The target was a transcriptional regulator of the BolA protein family, from Gammaproteobacteria.

Target sequence: MSNSRVERIQATINTALQPDFLDIIDDSQAHAGDPGAQNGAGHYVVSIVSKQFVGCSMVQRHRLVYDALASFMPTEIHALRIKALTPDEKALKA

Starting nanobody, numbered sequentially: EVQLVESGGGVVQPGRSLRLSCAASGFTFSDAFMHWVRQAPGKGLEWIGNIWGPRFRAYNPSLKSLVTISRDDSTNTLYLQMNSLRAEDTAIYYCARVNDPDYIRFSAEAEFDSWGKGTLVTVSS

Folding the sequences together gives this model.
Amino acid sequence: MSNSRVERIQATINTALQPDFLDIIDDSQAHAGDPGAQNGAGHYVVSIVSKQFVGCSMVQRHRLVYDALASFMPTEIHALRIKALTPDEKALKA
Amino acid sequence: EVQLVESGGGVVQPGRSLRLSCAASGFTFSDAFMHWVRQAPGKGLEWIGNIWGPRFRAYNPSLKSLVTISRDDSTNTLYLQMNSLRAEDTAIYYCARVNDPDYIRFSAEAEFDSWGKGTLVTVSS
């Protein structure tokens, strides 16, 4: 039975931000030599589309994500890249 | 034009507490992810922790019980409170700002775009 960190991050974001799209890339292998990787902490790229970002600046969107994931840092999430879009913004890139 | 100036360092006895300050200018301080790092003599950089906004704080697990990071956005000042100081806490202490708002690392390897000059803390009897 898998209880992966990615699954827990996904569940946490789904609860907090109710995204229309969520993709989590575990980029930890590319950073295996970093001090944080030695403790099992990971490097993640989170791509998220949510209606909750409508009317929010990039700073505000990032704050919503960091607030949701605060309990994972720094011990489980050592590095985080965020790509945060509204549904309309996602449609234009498609 | 970004400036970060640390102060409050000096010689202190083991077991004492010390609060360092970092005065910031040239950017919107309230929006910035701010970090404290240190470098002991002959050692590499060690990440202490960071702070962002009113609620987000993260600390190096090995230092978490000894340090507290705070900020005062009305005075554009970042603080580091250190308690129960030990000889191994002797180091130059730096405050630093992250350049890439999309990517944050919780380590001294982060891509900081601005660093202070540092303030020396010496813990000795």

None of these binders was made or assayed, so every structure and binding effect is a prediction.

## Step 1: D102L+F106D

D102L+F106D greatly loosened the binder's predicted hold on the target. In the binder's CDR3 loop, Asp102 had hydrogen-bonded to target His62, and Phe106 had rested against target Met73, Pro74 and His78. The variant could not be placed reliably. Putting a charge beside methionine and proline was plausibly costly, though either replacement could have been responsible. The starting design remained the parent sequence.

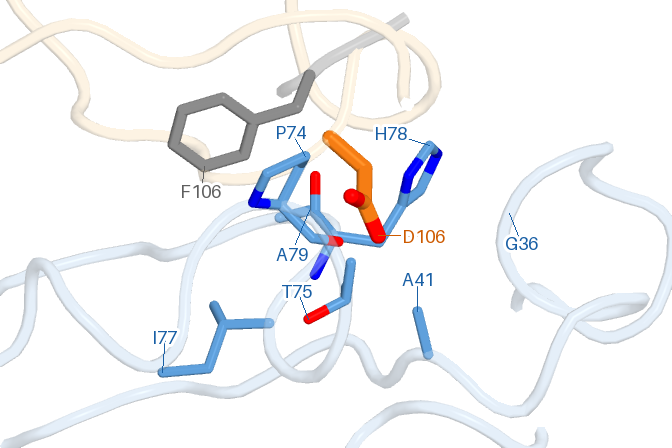
F106D overlaid on the earlier pose near target Pro74 and His78, with the old side chain gray, the new one orange and target residues blue. Here and below, any dashes link polar atoms that lie close in one sampled model; a bond that most other predictions lack is treated as absent in the text.

## Step 2: R105W

With R105W in place, the binder was predicted to underperform the parent sequence. Arg105 in CDR3 had formed a salt bridge with target Asp34 and touched target Ala79. No dependable pose emerged, but tryptophan cannot supply a positive charge, which suggested that the bridge mattered. Arginine stayed.

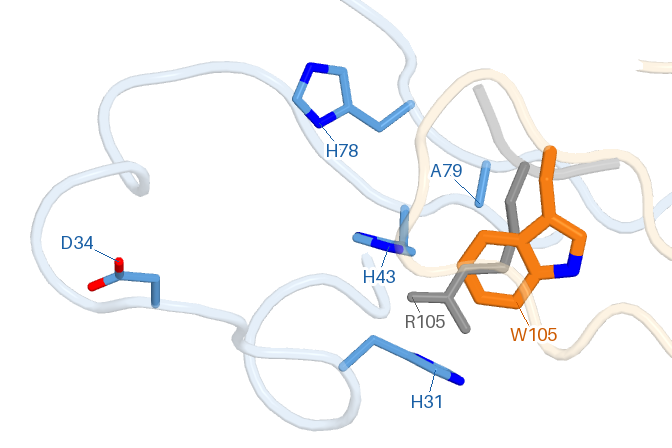
R105W beside target Asp34, His43 and Ala79.

## Step 3: G53Q+Y103L+E109G

After G53Q+Y103L+E109G, modelled binding moved downward, and the set was dropped. Binder Tyr103 had lain along target Ala79, Leu80 and Arg81. Binder Gly53 had only grazed target Arg63, while Glu109 had met target Pro35. Losing the broad aromatic ring was one possible cause, but the variant's placement was too uncertain to tell.

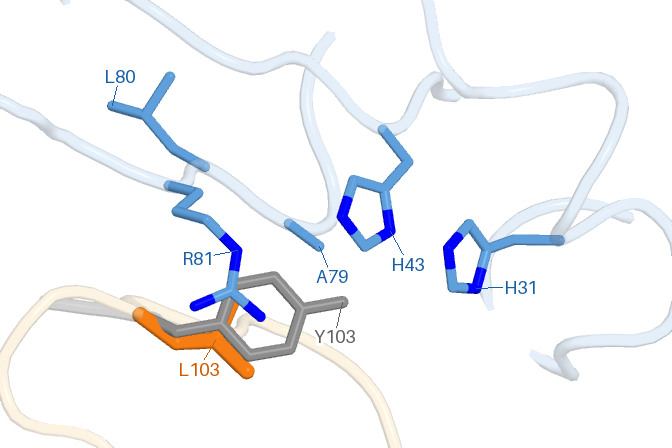
Y103L beside target Ala79, Leu80 and Arg81.

## Step 4: P54W+Y59L+F106E

The P54W+Y59L+F106E variant's predicted grip was far looser than before, and it was discarded. Pro54 and Tyr59 in CDR2 had scarcely reached the target, whereas binder Phe106 had been closely engaged. No trustworthy pose was found, although an acid facing target Met73 and Pro74 was again a reasonable suspect.

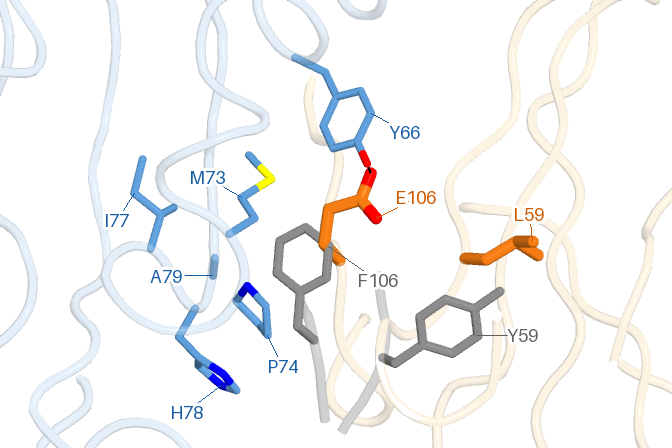
F106E and Y59L with target Met73, Pro74 and His78.

## Step 5: D102E

As far as predicted binding went, D102E was about neutral and was not adopted. The longer acid lost the hydrogen bond to target His62 but still leaned on that residue and kept its backbone pairing with target Ile82. Binder Arg55 also gained contact with target Asp67. The lost bond therefore seemed dispensable.

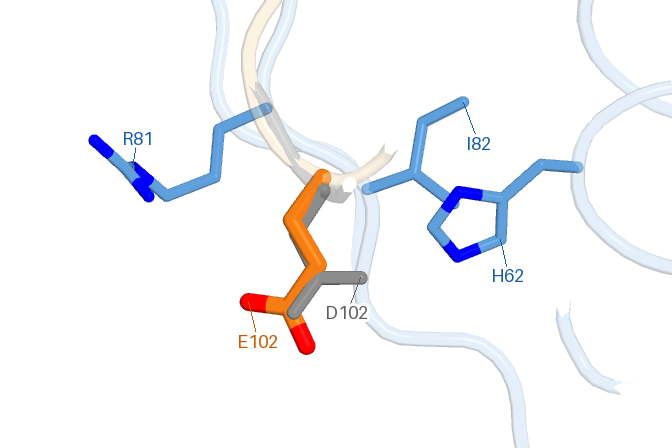
D102E with target His62, Arg81 and Ile82.

## Step 6: W52L+E109D

W52L+E109D made predicted binding stronger and gave a new parent sequence. In CDR2, Trp52 had spanned Val59, His62, Arg63 and Tyr66 on a target helix. Leu52 kept the Tyr66 contact and gained a backbone hydrogen bond to Arg63, perhaps because a smaller side chain let the loop settle. Binder Asp109 gave up contact with target Pro35 but remained near the like charge of target Asp34. Neither replacement could be credited alone.

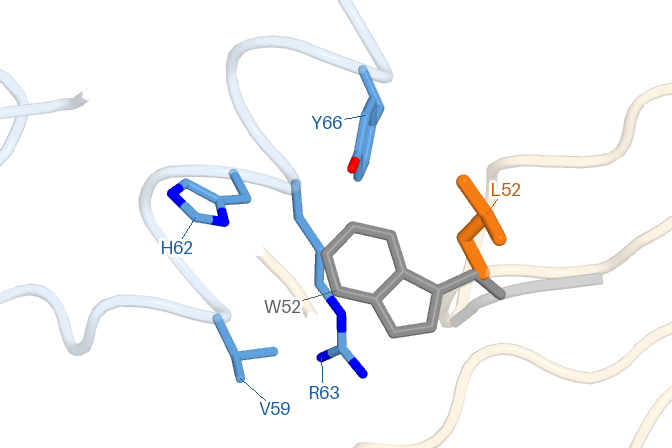
W52L against target Val59, His62, Arg63 and Tyr66.

## Step 7: S30Y+P101R+F106W

The change was S30Y+P101R+F106W, and the computed hold became much looser. Binder Ser30 and Pro101 had made backbone hydrogen bonds to target Arg63 and His62, respectively. Each new side chain was bulkier, including the one at binder position 106, so crowding was possible, but no reliable structure showed it. None was kept.

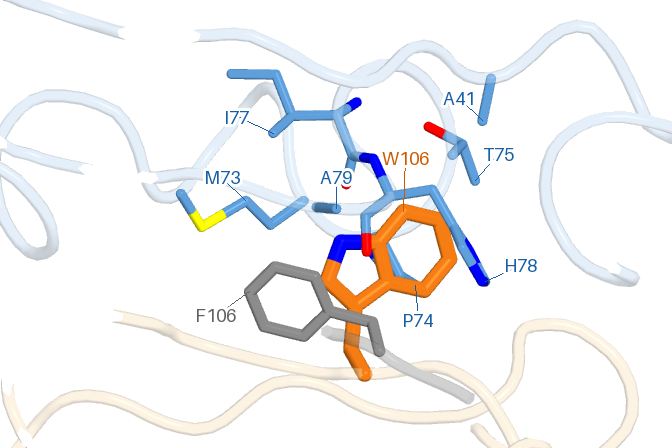
F106W overlaid on the earlier pose near target Met73, Pro74 and His78.

## Step 8: D31G

With D31G, the binder fell short of the parent sequence in predicted binding, so aspartate stayed. Asp31 in CDR1 had only brushed target Val59 and Arg63, and glycine still brushed Val59. Elsewhere, binder Leu52 lost its hydrogen bond to Arg63, while binder Asp102 gained a salt bridge with target Arg81. These mixed shifts did not clearly explain the decline.

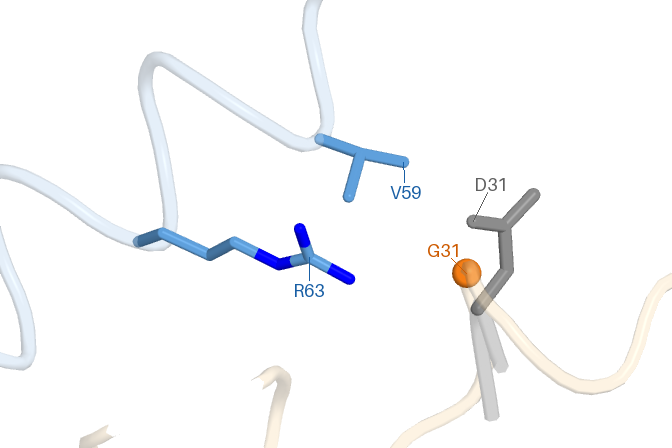
D31G near target Val59 and Arg63.

## Step 9: P101L

After P101L, modelled binding moved upward, and the replacement joined the parent sequence. Leu101 in CDR3 retained the backbone hydrogen bond to target His62 and added packing against target Val59 and His62, probably because leucine reaches farther than proline. Binder Asp31 gained a salt bridge with target Arg63, and binder Phe106 reached target Tyr66. Binder Leu52 exchanged its hydrogen bond to Arg63 for packing.

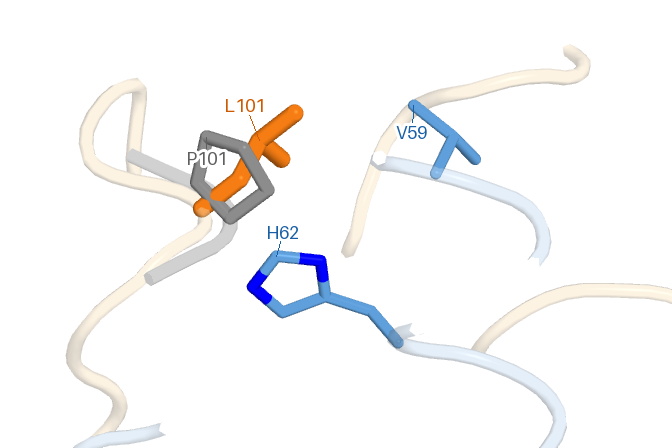
P101L beside target Val59 and His62.

## Step 10: D102E+Y103H+S107G

The D102E+Y103H+S107G variant's predicted grip was tighter, and it became the parent sequence. Binder His103 gave up tyrosine's contacts with target Ala79 and Leu80 but stayed against target Arg81 and hydrogen-bonded to it. Binder Glu102 traded its hydrogen bond to target His62 for packing, and Gly107 remained peripheral.

Nearby, binder Arg105 left target Ala79 and bonded to target His43, the backbone bond from Leu101 moved from target His62 to Tyr66, and framework Pro61 reached target Thr75. Because D102E alone had been neutral in an earlier background, the gain may have come from the other replacements or from the combination.

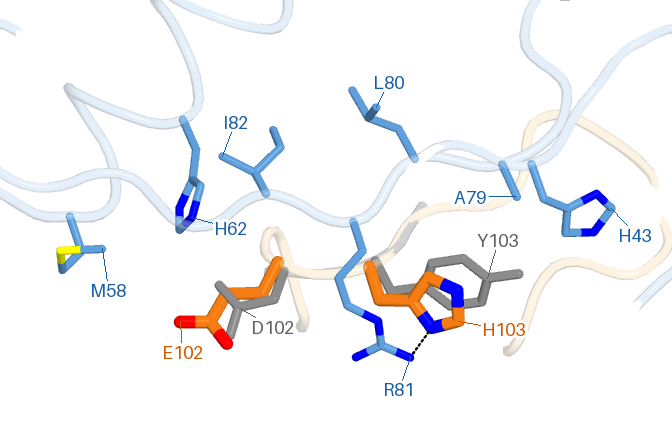
D102E and Y103H with target His62, Arg81 and Ile82.

## Step 11: F106N+G107H

For predicted binding, F106N+G107H was severely detrimental and was rejected. Binder Phe106 had nestled against target Tyr66, Met73 and Pro74, a surface that a small polar asparagine would probably cover poorly. Histidine also added bulk where Gly107 had skimmed target His78. The complex could not be modelled with confidence.

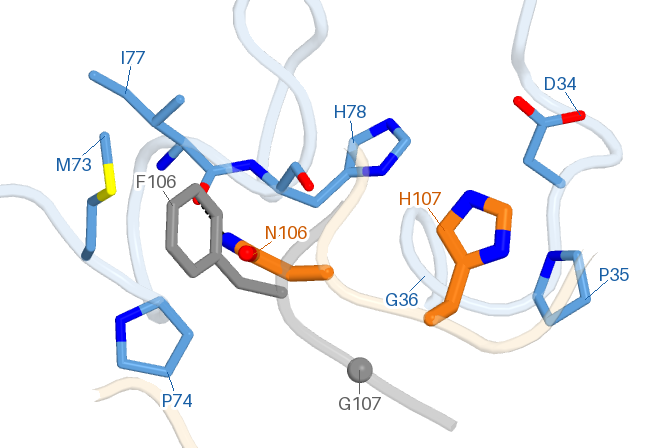
F106N and G107H near target Met73, Pro74 and His78.

## Step 12: F56I+D109L

F56I+D109L made predicted binding much weaker and was not retained. Phe56 in CDR2 had covered target Tyr66, Ala70 and Met73, while binder Asp109 had by now formed a hydrogen bond to target His78. The new pose was uncertain, and losing either the flat ring or the polar group could have contributed.

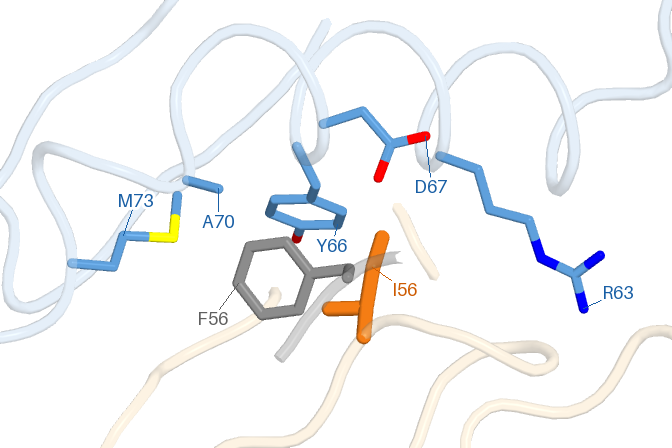
F56I beside target Tyr66, Ala70 and Met73.

## Step 13: N99R

N99R left the predicted hold neither appreciably tighter nor looser. Although position 99 lay in CDR3, neither asparagine nor arginine made lasting contact with the target, which probably explained the tolerance. The parent sequence kept Asn99.

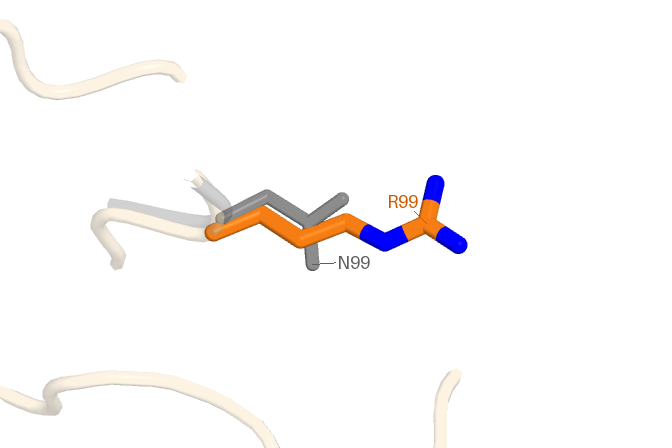
N99R, with no target residue near enough to draw.

## Step 14: R55Y+G107R

With R55Y+G107R in place, the binder was predicted to perform far below the parent sequence, and the pair was dropped. Tyrosine could not reproduce the salt bridge from binder Arg55 to target Asp67, and arginine might have crowded the loop near target His78. Without a credible pose, both explanations remained open.

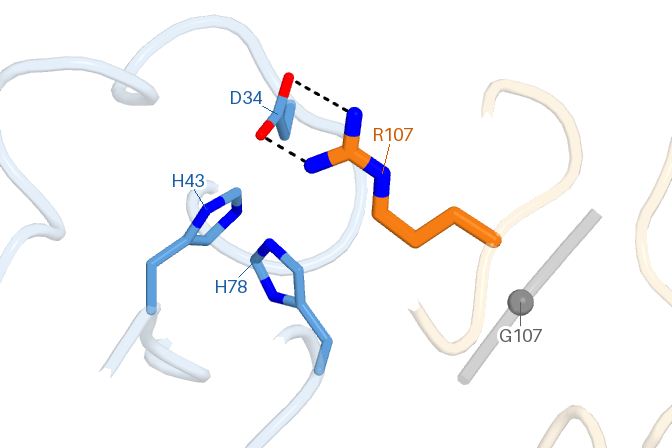
G107R near target Asp34, His43 and His78.

## Step 15: Y59M

After Y59M, modelled binding stayed roughly level. Tyrosine and methionine alike made only glancing contact with target Pro74, so this CDR2 position apparently contributed little to the interface. Tyrosine was retained.

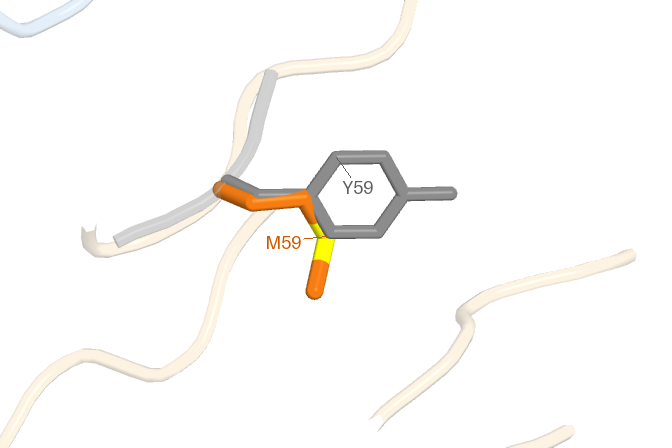
Y59M, with no target residue close enough to appear.

## Step 16: D31P+F106L+D109Q

The D31P+F106L+D109Q variant's predicted grip was far looser, and the parent sequence stood. The replacements removed the acid paired with target Arg63, shrank the side chain against target Tyr66, Met73 and Pro74, and altered a hydrogen-bond partner of target His78. No convincing pose emerged, and the loss could not be assigned to any one of them.

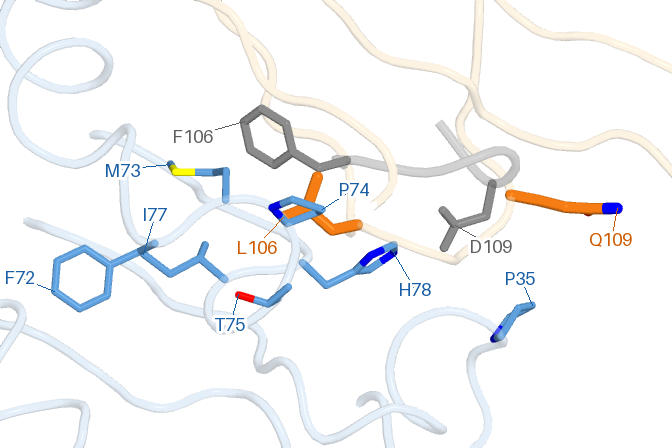
F106L and D109Q overlaid on the earlier pose near target Met73, Pro74 and His78.

## What the predictions favored

The best design came from step 10 and carried W52L+P101L+D102E+Y103H+S107G+E109D. It was predicted to bind far better than the starting nanobody, with moderate confidence in its modelled interface.

Final sequence: EVQLVESGGGVVQPGRSLRLSCAASGFTFSDAFMHWVRQAPGKGLEWIGNILGPRFRAYNPSLKSLVTISRDDSTNTLYLQMNSLRAEDTAIYYCARVNDLEHIRFGADAEFDSWGKGTLVTVSS

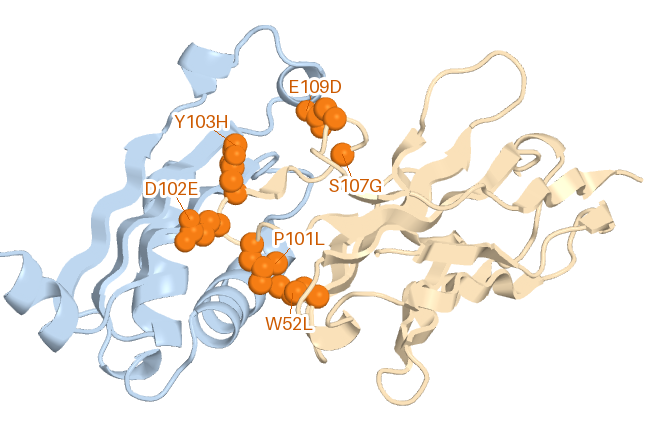
The final complex, with the target pale blue, the binder pale orange and side chains that differ from the start as orange spheres.

The predictions favored a CDR3 whose backbone at positions 102, 104 and 106 paired with target Ile82, Leu80 and His78. Around it, nonpolar binder side chains covered the target's helix and adjoining loop. Leu101, a gain on its own, met target Val59 and His62. Phe33, Leu52, Phe56, Ile104 and Phe106 gathered around target Tyr66, and framework Trp47 and Pro61 met target Pro74.

The favored polar contacts were complementary. Binder Asp31 faced target Arg63, binder Arg55 and Arg105 faced target Asp67 and Asp34, and binder His103 and Asp109 hydrogen-bonded to target Arg81 and His78. Either acid served at binder position 102, and positions 99 and 59 tolerated the replacements tried singly.

The predictions argued against glycine at binder position 31 and tryptophan at 105. They also favored keeping Phe106, since every variant lacking it fared far worse, although each carried other replacements. With the same caveat, they discouraged removing Phe56 or Arg55, or placing a bulky side chain at 107.